# Fitting a minibinder to a MarR family regulator

The target is a MarR family transcriptional regulator from Exiguobacterium. Its binding site is mostly helical, combining the long N-terminal helix with nearby helices, a loop and residues toward the C-terminus.

Target sequence: MTETNTNRAREMMQSFWRVQRVLIRLMHQTAQQNDLTLPQLHGLMMLNEQGAITQKELVQRTRMPKSTLSQSLDGLVEKGLIRRDINPDNRREVVLTIDQSGKRLIEEIERQEEGTEYQLNQILSRLDEDTYHHMITAHQHIADGLNEGLTDCEGVFRHD

Starting 64-residue minibinder: MSDLAFYFYYSVWFQLRILKKILEDNGILTEEKEKYYENAFSELKEAYKNGDTEGLERVGDKYL

This is the structural model for those sequences.
């Protein structure tokens, strides 16, 4: 890999960071405006998109410390936004399912003009169709390539 | 430790790991560059330990 290719990697990471730091702050603001923590909003959105998911799988996908995720899920259950059940096919597994109230809350959040999705959609509407599709295709290519190489990266930092 | 601190920490940590691994895999991770990333990870860990969300953001701005 040449020096030019490593410079492109750095340019890409700077671009991702600039977007991601703003998205993180917007998501945090969105969560607080709806009486959620950021992990709670993140988990609720994932459940809305995935349907049922095991708690173990959610820990893996979010990369959150187990204690932080466990506390967040407890809060969501207490608020009636998700349900927690024992997997009937494996009693050691906990299955999480979004409740109808959780679905309604996500729909309400999506319509909030100060919310992350609304603001992102406004920004994206300024892109022409070709620019948008090329951006999405490039991100998918990058994500696929990186996933092939990243199986061991998680073990370097502890979550305590 | 705050929600925001965790998300900044993980984002910056993950991207730093990717950049370092790219250099390693291409055989161009010099001793100087290795120290650069060691400093970045050290600063990141310290900011996270202190719950310093602005510090975490600054590490990202400085090293990414």
């Amino acid at each position: 890999m040449t020096e030019t290719n490593t410079n492109r990697a750095r340019e890409m990471m700077q671009s991702f960071w600039r977007v991601q730091r703003v998205l993180i702050r917007l998501m945090h603001q969105t969560a607080q405006q709806n009486d959620l923590t950021l992990p709670q909003l993140h988990g609720l959105m994932m459940l809305n998109e995935q349907g049922a998911i095991t708690q173990k799988e959610l820990v893996q996908r979010t990369r959150m410390p187990k204690s932080t995720l466990s506390q967040s899920l407890d809060g969501l259950v207490e608020k009636g936004l998700i349900r927690r059940d024992i997997n009937p096919d494996n009693r050691r597994e906990v299955v999480l399912t979004i409740d109808q109230s959780g679905k309604r809350l996500i729909e309400e959040i999506e319509r909030q003009e100060e919310g992350t999705e609304y603001q992102l959609n406004q920004i994206l509407s300024r892109l022409d169709e070709d620019t948008y599709h090329h951006m999405i295709t490039a991100h998918q290519h990058i994500a696929d390539g990186l996933n092939e190489g990243l199986t061991d990266c998680e073990g370097v930092f502890r979550h305590d | 430790m705050s929600d925001l601190a965790f998300y900044f920490y993980y984002s910056v940590w993950f991207q730093l790991r990717i950049l370092k691994k790219i250099l390693e895999d291409n055989g161009i991770l010099t001793e100087e560059k290795e120290k650069y990333y060691e400093n970045a990870f050290s600063e990141l860990k310290e900011a996270y330990k202190n719950g310093d969300t602005e510090g975490l953001e600054r590490v990202g701005d400085k090293y990414l």

All structures and effects come from comparing computer predictions, and none is measured. Each round alters the working design, meaning the best variant so far.

## The first helix and its surroundings

Problem: What does Y7L do in the binder's first helix?

Solution: It is predicted to weaken binding. Binder Tyr7 nestles among target Ile24, Leu38, Pro39 and His42, hydrogen-bonding to the histidine. Leucine lacks both ring and hydroxyl, a plausible cause, although this variant cannot be placed reliably.

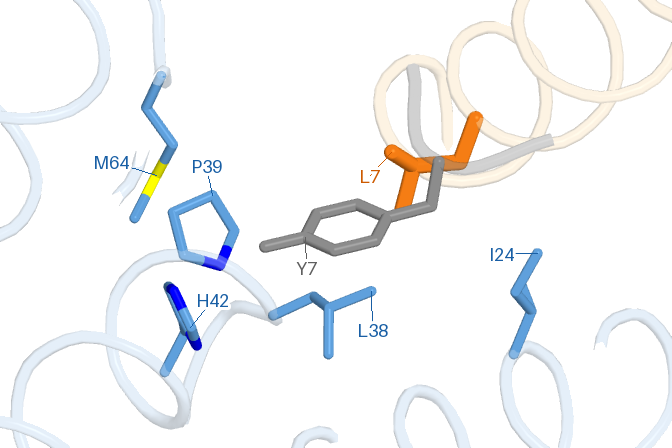
Y7L near target Ile24, Leu38, Pro39 and His42, with the old side chain gray, the new one orange and target residues blue. Here and below, any dashes link polar atoms that lie close in one sampled model; some don't hold up in repeat predictions, and the text doesn't count them.

Problem: How does D3E/Y36R, spanning the first two helices, fare?

Solution: Predicted binding is about the same. Binder Glu3 touches target Thr37 and Pro39, giving up aspartate's hydrogen bond to the Leu38 backbone. Binder Arg36 loses tyrosine's bond to target Arg10. Neither bond seems essential.

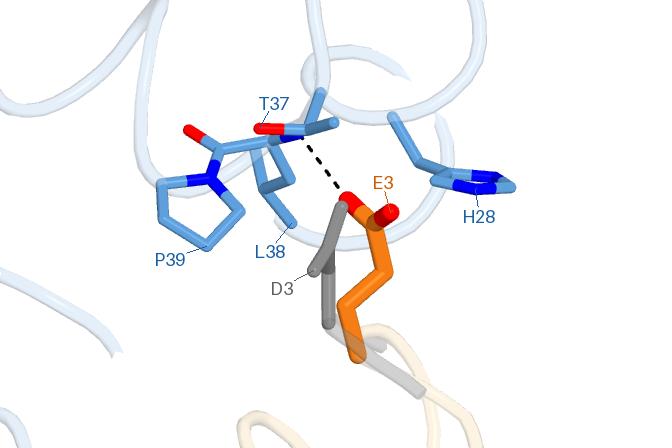
D3E beside target Thr37, Leu38 and Pro39.

Problem: What follows from Y10Q/L23M, both in the first helix?

Solution: Modelled stability hardly moves. Binder Gln10 meets target Phe157, whereas tyrosine hydrogen-bonded to Arg63. Binder Met23, hydrophobic like leucine, still rests against target Thr6.

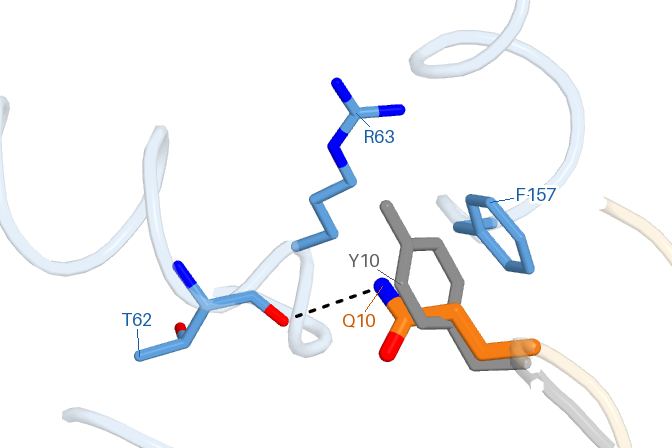
Y10Q with target Thr62, Arg63 and Phe157.

Problem: What about V12I/Q15N, midway along that helix?

Solution: This is a comparable predicted binder. Its Ile12 stays against target Trp17, while its shorter Asn15 keeps target Met13 but loses the hydrogen bond to Gln20.

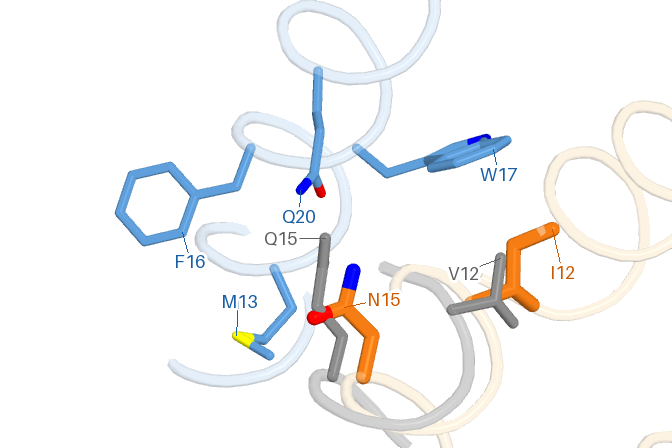
V12I/Q15N near target Met13, Trp17 and Gln20.

## The binder's tail and aromatic positions

Problem: How does the complex respond to L64R at the binder's C-terminus?

Solution: Its predicted stability is similar. Binder Leu64 touches target Trp17 and bonds through its backbone to Gln14. Arginine instead leans on Gln14, near the like charge of target Arg18, with no evident net cost.

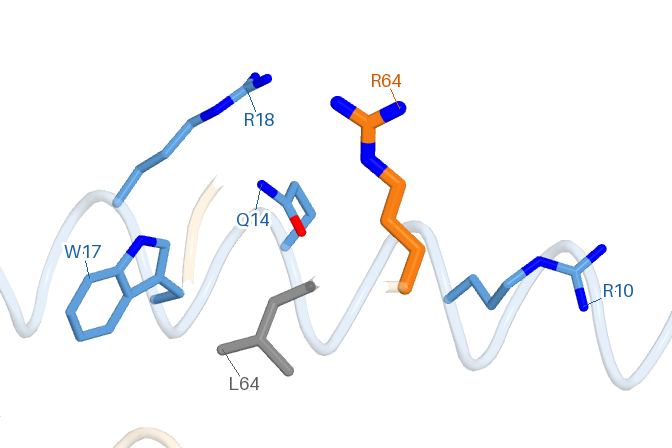
L64R beside target Gln14, Trp17 and Arg18.

Problem: What is the effect of F41R/Y63F, in the second and third helices?

Solution: Predicted binding stays level. Binder position 41 has no lasting target contact either way. Binder Phe63 loses tyrosine's backbone hydrogen bond to target Arg10, which appears dispensable.

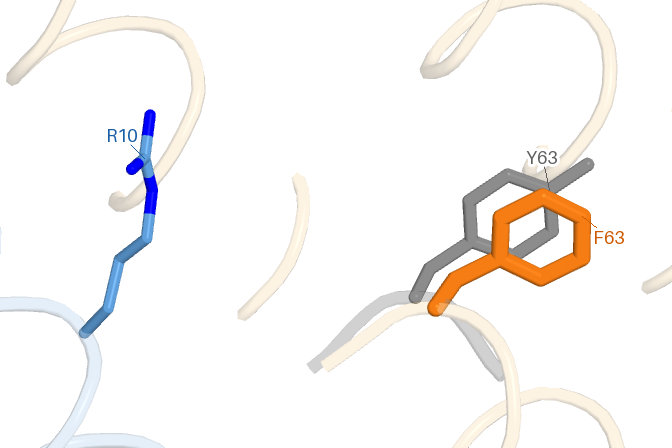
Y63F with target Arg10.

Problem: Where does Y7F/L64E leave the design?

Solution: It is predicted to destabilize the complex, and its placement is uncertain. Binder Phe7 lacks the hydroxyl that bonds to target His42, while binder Glu64 puts charge where leucine met target Trp17. Either replacement could be responsible.

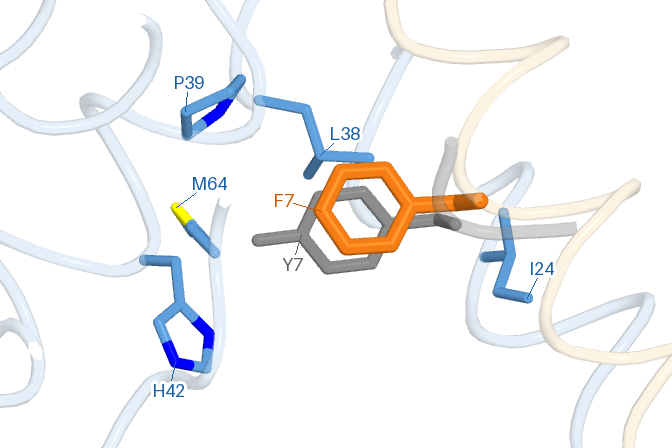
Y7F among target Ile24, Leu38, Pro39 and His42.

## The second helix

Problem: What happens when Y37F removes a hydroxyl from this helix?

Solution: It is predicted to strengthen binding and enters the working design. Neither ring steadily touches the target, so direct contacts cannot explain this. The effect may be indirect: binder Tyr9 and Lys21 now reach target His159 and Cys153, respectively, and binder Gln15 bonds to the target Trp17 backbone.

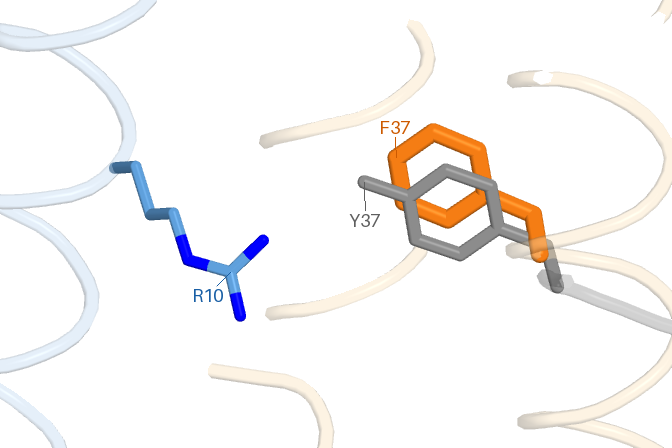
Y37F with target Arg10.

Problem: Next door, what does Y36D do?

Solution: Expected binding is essentially unchanged. Binder Tyr36 hydrogen-bonds to target Arg10, but the short aspartate makes no stable contact despite its complementary charge. The backbone of binder Tyr63 picks up a bond to that arginine.

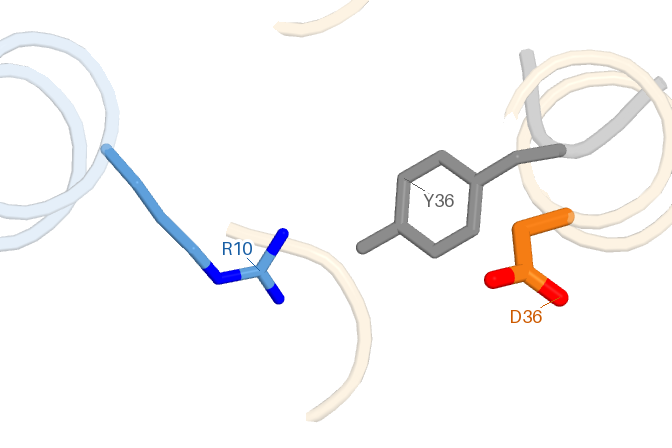
Y36D with target Arg10.

## The middle of the interface

Problem: How does Y10R/Q15K, adding positive charge to the first helix, fare?

Solution: It is a far better predicted binder, and both replacements carry forward. Binder Arg10 trades contact with target Arg63 for a hydrogen bond to the Thr62 backbone. Binder Lys15 keeps target Met13 and Trp17, adds Phe16, and bonds to Gln20 instead of the Trp17 backbone. Lysine's long hydrocarbon stem and polar tip may suit this mixed surface, though this round cannot divide the credit.

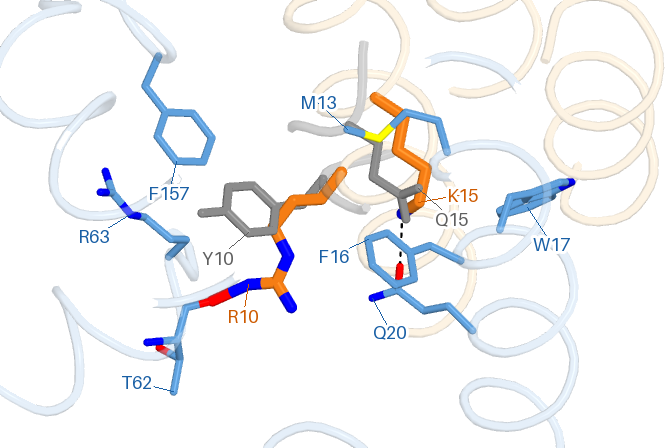
Y10R/Q15K with target Met13, Phe16, Trp17, Gln20, Thr62 and Arg63.

Problem: What does Y7L/K15Q do from here?

Solution: It is predicted to weaken binding greatly. Binder Leu7 retains target Leu38 but loses Ile24 and His42. Binder Gln15 still bonds to target Gln20 but misses Phe16, and binder Arg10 releases target Thr62. Both replacements may contribute.

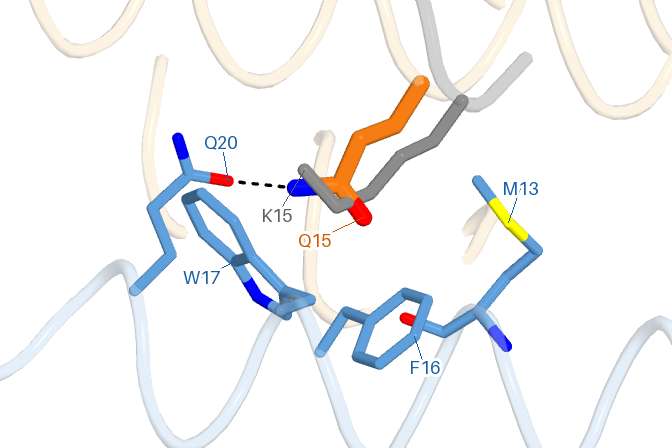
K15Q near target Met13, Phe16, Trp17 and Gln20.

Problem: What comes of S11A, between those positions?

Solution: It is predicted to stabilize the complex and is kept. Binder Ala11 gives up serine's hydrogen bond to target Gln20 but fits against both Gln20 and Trp17. Alanine's preference for helices and easier burial may outweigh the lost bond.

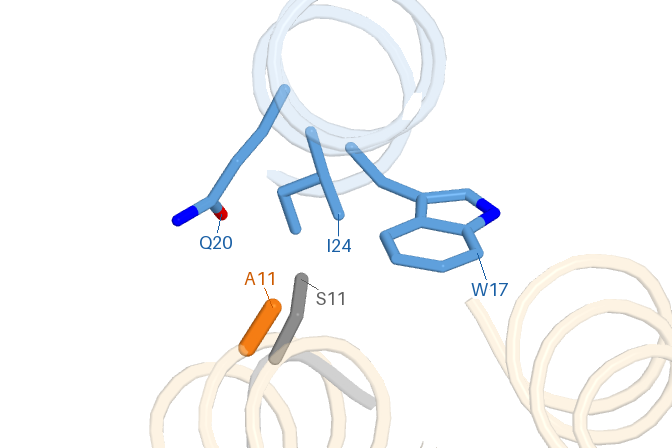
S11A beside target Trp17, Gln20 and Ile24.

Problem: How does V12I behave alone?

Solution: Predicted affinity holds steady. Either binder side chain lies against target Trp17, so the extra carbon apparently adds little. Valine stays.

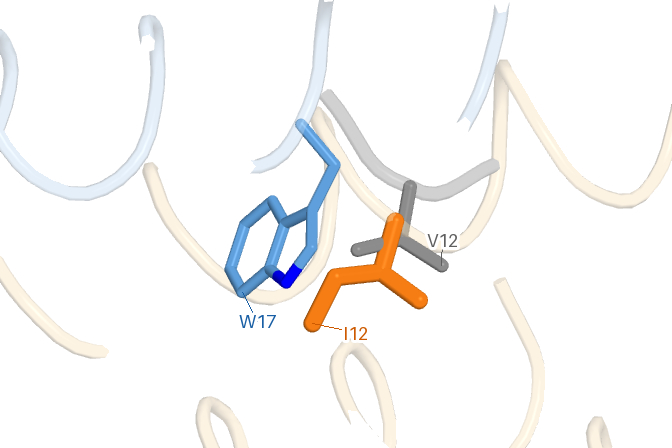
V12I with target Trp17.

## The edges of the interface

Problem: What does I28L do in the loop after the first helix?

Solution: It makes little difference to predicted binding. Binder Ile28 contacts target Thr2 and Thr6, whereas leucine only grazes Thr6, suggesting that nonpolar contact here contributes little.

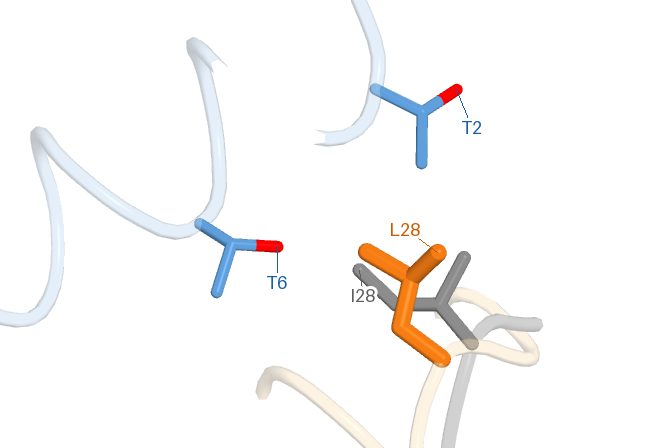
I28L near target Thr2 and Thr6.

Problem: What if R10Y restores the starting tyrosine?

Solution: The result is an equivalent predicted binder, so arginine remains. Binder Tyr10 rests on target Arg63 in place of arginine's bond to Thr62. This tolerance suggests that Q15K supplied most of the earlier paired gain.

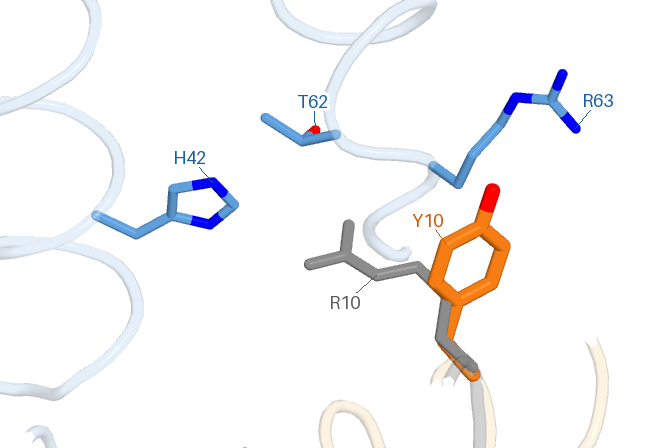
R10Y with target His42, Thr62 and Arg63.

Problem: How does F14S/I28E, in the first helix and following loop, turn out?

Solution: It is predicted to strengthen binding and becomes the working design. Binder Ser14 only brushes target Phe157, which phenylalanine lay against. Binder Glu28 keeps target Thr2 and hydrogen-bonds to Thr6, while binder Ile18 gains target Leu146. A carboxylate plausibly suits these threonines, but neither replacement is tested alone.

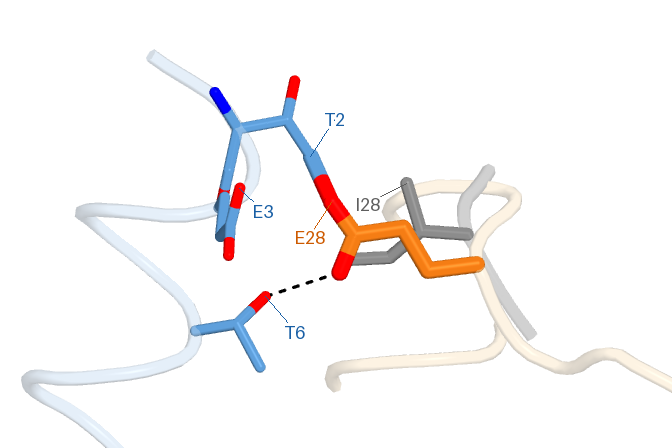
I28E beside target Thr2, Glu3 and Thr6.

## The whole interface

The best design overall carries Y10R/S11A/F14S/Q15K/I28E/Y37F and is a far better predicted binder than the start.

Final sequence: MSDLAFYFYRAVWSKLRILKKILEDNGELTEEKEKYFENAFSELKEAYKNGDTEGLERVGDKYL

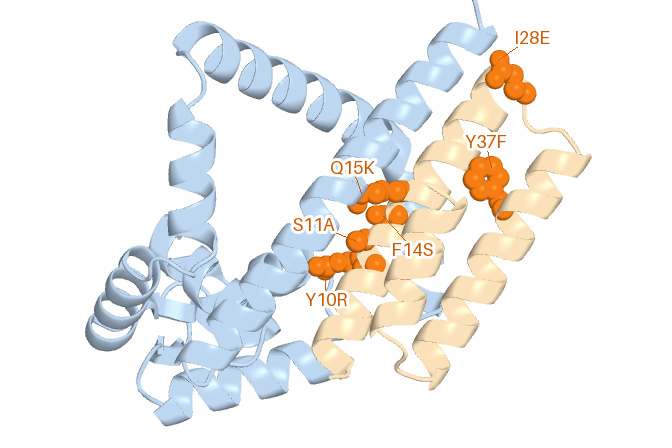
The final complex, with the target pale blue, the binder pale orange and side chains that differ from the start as orange spheres.

The predictions favor an interface carried by the binder's first helix. They prefer tyrosine at position 7, reaching target His42; small, nonpolar alanine at 11; and lysine at 15, spanning target Met13, Phe16, Trp17 and Gln20. Binder Phe8 and Val12 cover target Trp17, while binder Glu57 and Asp61 form salt bridges with target Arg21, though of these only position 12 is varied.

Phenylalanine is favored at binder position 37, as is glutamate at 28 together with serine at 14. Binder positions 10 and 36 tolerate varied chemistry. The main things to avoid are replacing Tyr7, since every variant lacking it is a poorer predicted binder, and probably exchanging Lys15 for a shorter, neutral side chain.